# Minibinder substitutions at the surface of a RelE/StbE toxin

The target is a bacterial RelE/StbE replicon stabilization toxin.

Target sequence: MIYRIEFAKQAAKQLKALSSQEQQRIKSKIDALVSIPRPDGVVKLSGEEDLYRIRVGDYRIIYSIHDYQLLILVLKIGHRRDVYQ

Starting minibinder sequence: QSAEEAFDKLMNFASRPSVMKKLDNDPKFAKKFALEFKKNVISKLSKKEIMKLFKRYDLEVALTVLMILMNVFEDFEEAEEKAEKSSFSPKAQ

Folding the sequences together gives this model.
């Protein structure tokens, strides 16, 4: 079974605001979720059981998995801009 | 005040549209918010308890705050579920 990827409106805007290079890198990692929805190194964020976080460079991507709908919904893309000293 | 009361105050503050915008766009403001969150909530509650409390708030607000906490506190990203399940076996009563 193949999952489809959808972006919440805010996540799509966040992605489009990035450089072409960063967009491509992030899209590549998100597209890989179609085959492996819970990749090695993924963090499960909540007892909601359907929220996950992956890292791509300095970015964190929060997404949800809806197994019955075969849907991966990308919810938020955020930059780690506060962690330097 | 209790840690849950402090959580509610911080989340209600973050829910204001002008505050959410500033949390997203001003790293120094976001860091100050995160430090207040650590002092009053994270120091007193487990990550699992905190994640349950987030369910009481709009998802966009919860994700904004959660992203900030993960950005500022690397330890907050670790999955607490693996470490604590035997400690909190509920008395199902």

All structures and binding outcomes described here are computed predictions, not experimental measurements.

## The patch around target R81

The first design substitutes P27N in the binder's helix 3, and predicted affinity is about the same as at the start. Proline rests against target R81; asparagine keeps that contact and adds a hydrogen bond. Elsewhere, binder K55 loses its salt bridge with target E48. The substitution is not kept.

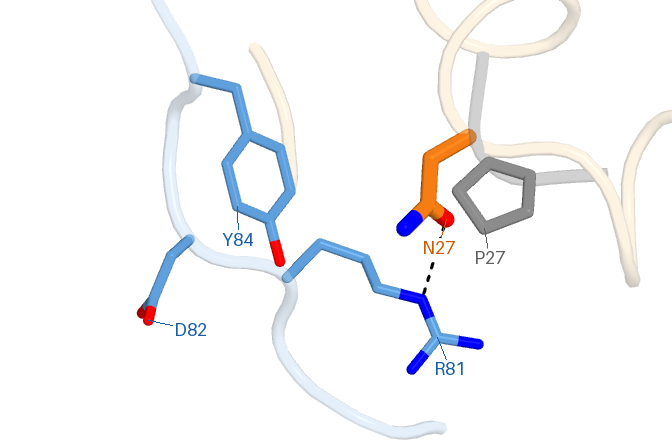
P27N beside target R81, D82 and Y84, with the old side chain in gray, the new one in orange and target residues in blue. These views use one predicted model apiece and draw its polar contacts as dashes; the description keeps to bonds found in a majority of the models.

N25T, in helix 2, leaves predicted binding essentially unchanged. Both asparagine and threonine only graze target R81, so exchanging these small polar side chains probably matters little. The starting design stays in place.

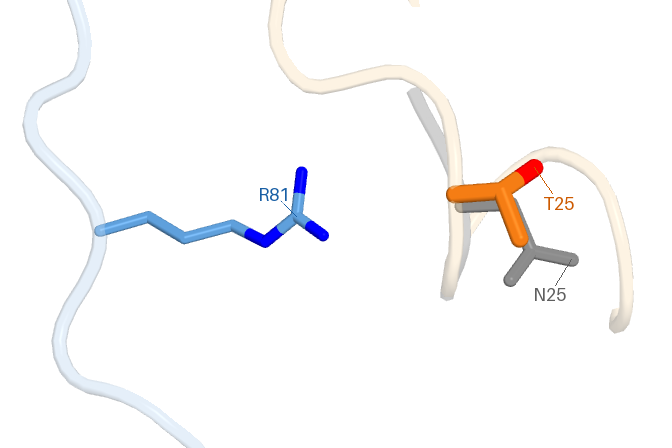
N25T near target R81.

## Helix 4

With K55G, predicted affinity again holds level. Glycine gives up the salt bridge to target E48, and binder P27 and E60 lose contact with target R81 and Q10, respectively. The bridge therefore appears dispensable, but the substitution is not retained.

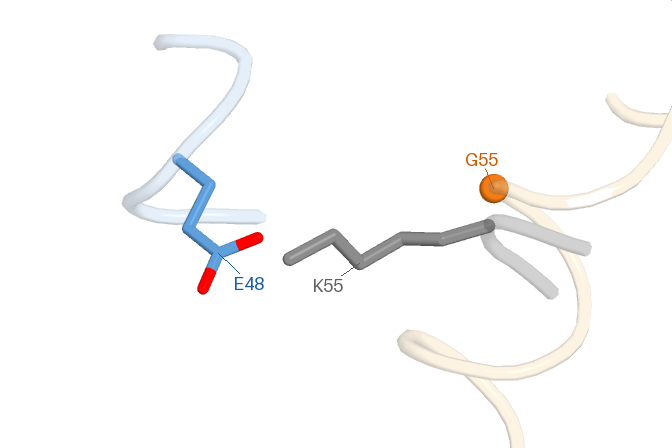
K55G near target E48.

K47Y is predicted to improve binding. Lysine lies at the fringe of target V43, K44 and L45, while tyrosine only brushes L45. Elsewhere, binder D24 gains a hydrogen bond to target Q10, and binder P27 loses contact with target R81. An aromatic ring may suit this partly hydrophobic strand better than a positive charge, although such light contact does not establish the cause. This becomes the best design so far.

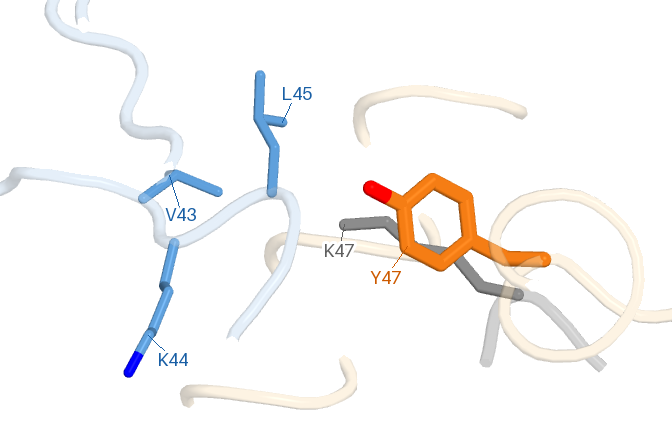
K47Y alongside target V43, K44 and L45.

## Acidic side chains and helix 6

Combining E74L, in the loop after helix 5, with E84W, in helix 6, gives a large predicted loss. Binder E74 forms a salt bridge with target R80 that leucine cannot make, whereas E84 has no lasting contact. The new complex cannot be placed reliably, so its contacts are unknown and neither substitution can be singled out. Both are discarded.

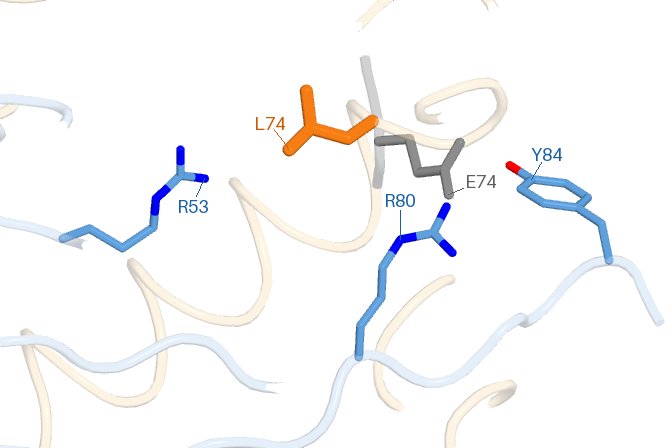
E74L with target R53, R80 and Y84.

D24L together with E81L is predicted to impair binding. Binder D24 pairs with target K76 and hydrogen-bonds to Q10, while binder E81 pairs with target R53. The leucines merely skim target Q10 and V43, respectively. New contacts from binder P27 to target V83 and from binder E77 to target L45 apparently do not compensate for the lost polar interactions. The K47Y design is retained.

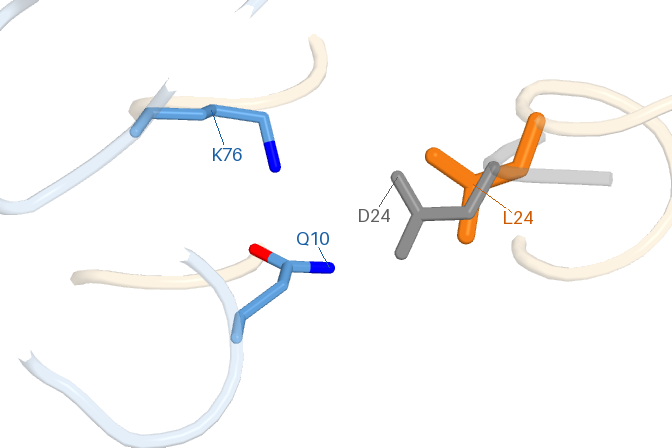
D24L near target Q10 and K76.

Predicted affinity is lower with E84Q alone. Glutamine settles against target V43, where glutamate makes no persistent contact, but binder D24 loses its hydrogen bond to target Q10 and binder K55 parts from target E48. Removing a negative charge near an arginine-rich surface may be unfavorable, though the local contacts do not explain the result. E84 stays.

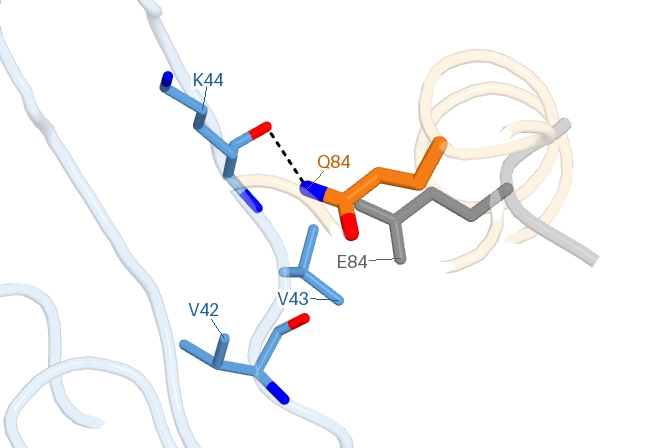
E84Q beside target V42, V43 and K44.

The pair F54L and E78V is predicted to boost binding. Position 54, in helix 4, makes no sustained contact with either side chain. In helix 6, a glutamate that only grazes target R55 becomes a valine nestled against target V43. Binder E77 gains contact with target L45 while losing its salt bridge to R55, and binder P27 meets target D82. The valine pairing is a plausible source of the gain, but it is not tested alone. Both substitutions join K47Y in the best design so far.

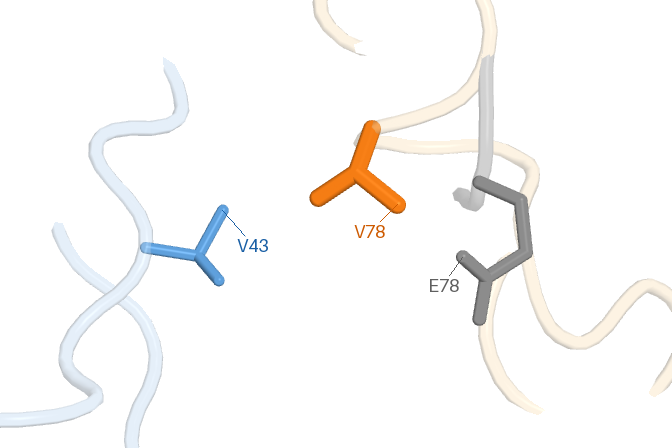
E78V against target V43, with the old binder superimposed on the new pose.

## Helix 5 and its neighbors

Y47K with L63I produces a large predicted loss. By this stage binder Y47 hydrogen-bonds to the backbone of target L45, and restoring lysine removes that bond. In helix 5, L63 lies against target I62 and L75, whereas isoleucine, which branches closer to the backbone, meets L75 and K76. Binder M70, E77 and V78 also lose contact with target R60, L45 and V43, respectively, although E77 regains its bridge to target R55. The earlier K47Y result suggests that the reversion contributes, leaving the cost of L63I uncertain. Neither is adopted.

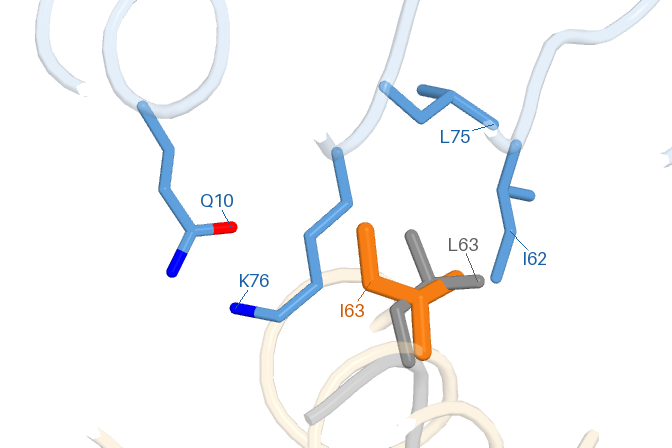
L63I among target Q10, I62, L75 and K76.

K55Q and F73Y together are predicted to diminish binding. Glutamine replaces the salt bridge to target E48 with a hydrogen bond and touches E49. Loop position 73 has no stable contact before or after, and binder P27 loses target D82. Because K55G removes the same bridge without a predicted penalty, these contacts offer no clear explanation. The pair is set aside.

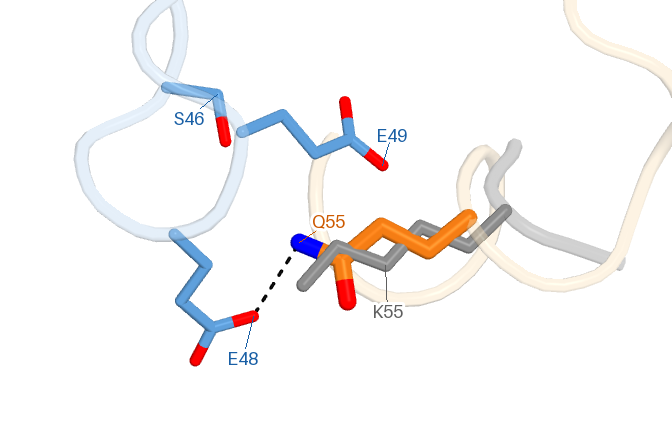
K55Q near target S46, E48 and E49.

Predicted affinity is far lower when E60R accompanies N71S, both in helix 5. Binder E60 rests against target Q10, which arginine scarcely reaches. Binder N71 hydrogen-bonds to target R60 and lies against R80, while the shorter serine only brushes H79, R80 and Y84. Lost reach and added positive charge near a basic surface could both contribute. Neither change is kept.

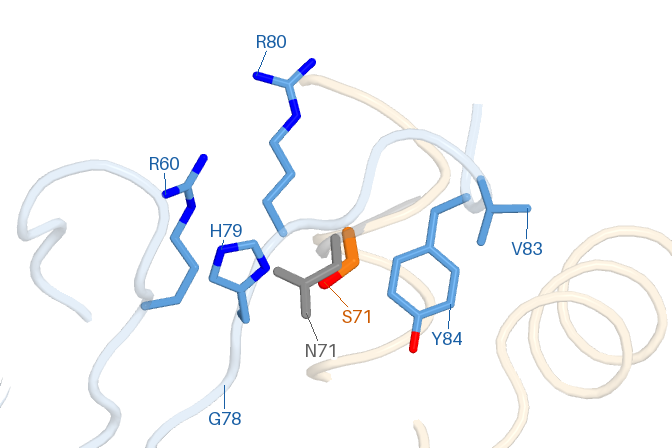
N71S with target R60, H79, R80 and Y84.

D24S plus E74K is predicted to impair binding severely. Serine loses the aspartate's links to target Q10 and K76, and lysine cannot replace the glutamate's bridge to target R80, which it would tend to repel. Binder M67 and M70 also lose contact with target I77 and R53, respectively. The result suggests that at least one of these acids matters, and both remain in the best design so far.

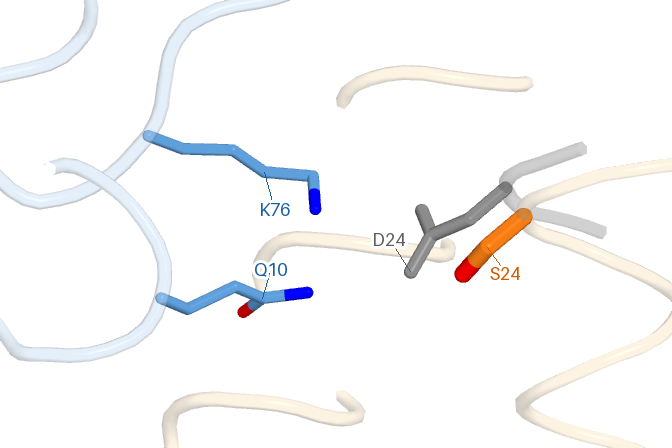
D24S near target Q10 and K76.

A design carrying E60G and E74D shows a predicted loss. Glycine gives up the contact with target Q10, while aspartate keeps the bridge to target R80 and adds one to R60. Binder P27 and V72 lose target D82 and V83, respectively. Preserving the charge at position 74 is thus insufficient in this pair, perhaps because glycine also destabilizes helix 5. The design is not taken further.

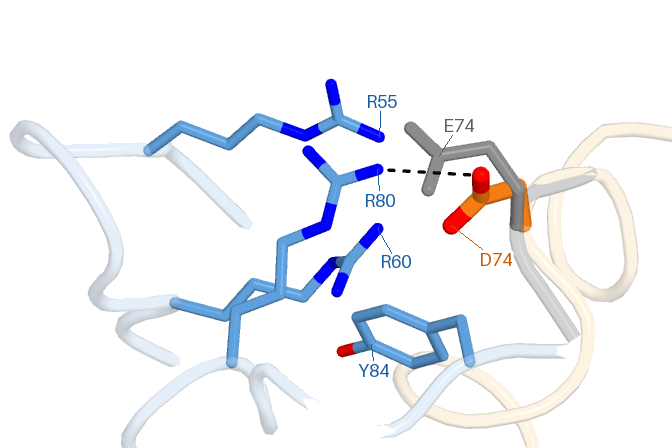
E74D among target R55, R60, R80 and Y84.

E60D combined with L66Y is predicted to diminish binding sharply. Aspartate trades the contact with target Q10 for a salt bridge to K76. Binder L66 only grazes target L45, whereas the larger tyrosine presses against L45 and I62, and the binder sits differently on the target. Binder E77 and E80 gain bridges to target R80 and R53, but binder Y47 loses its bond to the target backbone and M70 loses target R53. The new contacts may come at the expense of overall fit. Both substitutions are dropped.

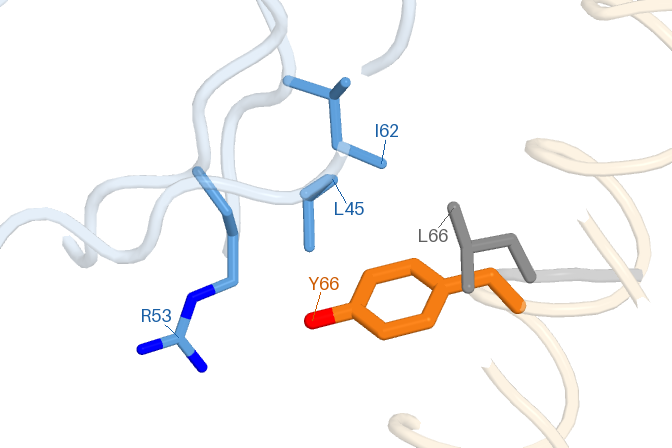
L66Y with target L45, R53 and I62.

## Helix 6 and the target strands

E77P with E81Q yields a predicted gain. Proline keeps the contacts with target V43 and L45 but gives up the glutamate's bridges to R53 and R60. Binder E81 has no lasting contact at this stage, whereas glutamine hydrogen-bonds to the backbone of target K44. Binder E74 gains a backbone hydrogen bond with target R55, while binder M70 and N71 lose their links to target R60. Proline may suit the beginning of helix 6, and glutamine the edge of the target strand, but their effects are not separated. The pair is carried forward.

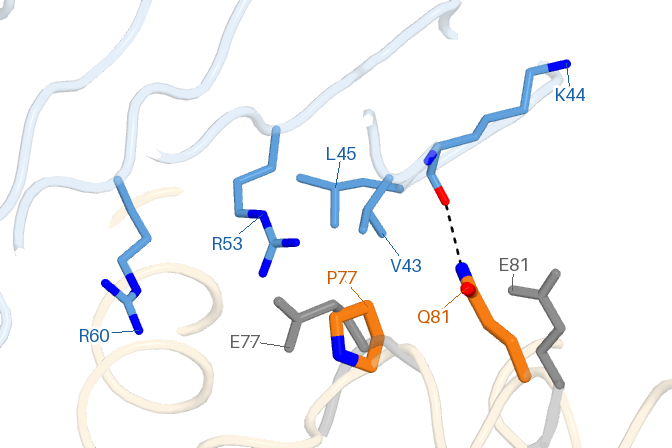
E77P and E81Q with target V43, K44, L45, R53 and R60.

K82E makes no appreciable difference to predicted binding. Neither side chain at this helix 6 position engages the target, which probably explains why the charge reversal is tolerated. K82 is retained.

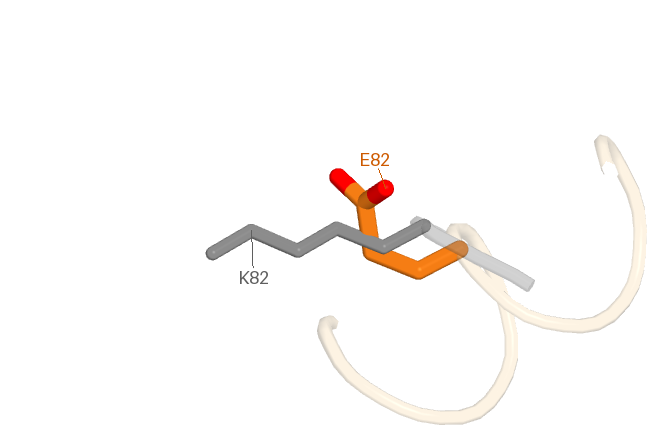
K82E, with no target residue close enough to be drawn.

With L63W and Q81W, predicted affinity is much lower. The substitutions replace the leucine against target I62 and L75 and the glutamine bonded to the backbone of target K44. No dependable arrangement of the complex emerges, so crowding by either tryptophan is only a possibility. Neither is kept.

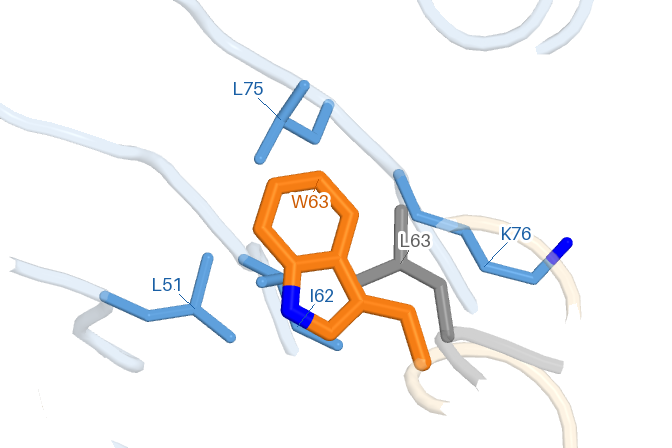
L63W near target L51, I62, L75 and K76, with the variant superimposed on the earlier design's pose.

## The interface as a whole

The best design overall carries K47Y, F54L, E77P, E78V and Q81 in place of E81. Its predicted binding is far better than that of the start, and its interface is modelled with confidence.

Final sequence: QSAEEAFDKLMNFASRPSVMKKLDNDPKFAKKFALEFKKNVISKLSYKEIMKLLKRYDLEVALTVLMILMNVFEDFPVAEQKAEKSSFSPKAQ

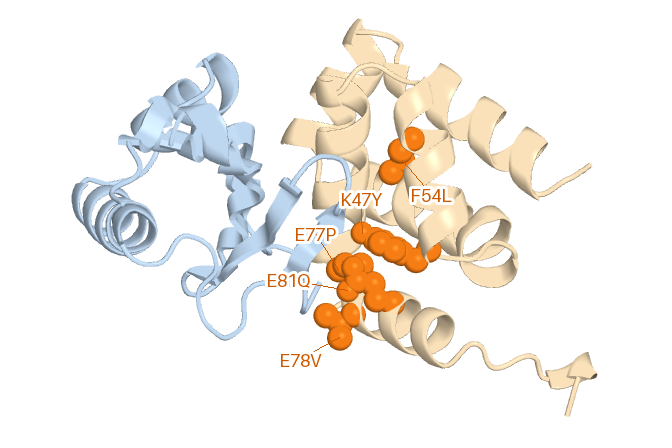
The final complex, with the target in pale blue, the binder in pale orange and side chains that differ from the start as orange spheres.

The predictions favor a hydrophobic center on the target's strands. Binder L63 covers target I62 and L75, M67 reaches target I62 and K76 through G78, and M70 meets target L45, R53 and I62, although neither methionine is varied. Compact, nonpolar P77 and V78 extend this surface over target V43. Alongside them, uncharged hydrogen-bonding side chains suit the target backbone: binder Y47 bonds to L45, Q81 to K44 and N71 to H79.

Around this center, the predictions favor selected acids. Binder D24 pairs with target K76, E74 engages target R55, R60 and R80, and E60 hydrogen-bonds to target Q10. Not every salt bridge appears necessary, since those of binder K55 and E77 can be lost without a net predicted penalty. Binder positions 25, 27 and 82 tolerate the substitutions tried.

The predictions argue against removing the acid at binder positions 24, 60, 74 or 84, shortening N71, restoring lysine at 47, or placing bulky aromatics at 63, 66 or 81. Most of these cautions rest on paired substitutions, with only positions 47 and 84 tested alone. Overall, they favor a close nonpolar fit, bordered by hydrogen bonds to the target backbone and by acids that face its basic residues.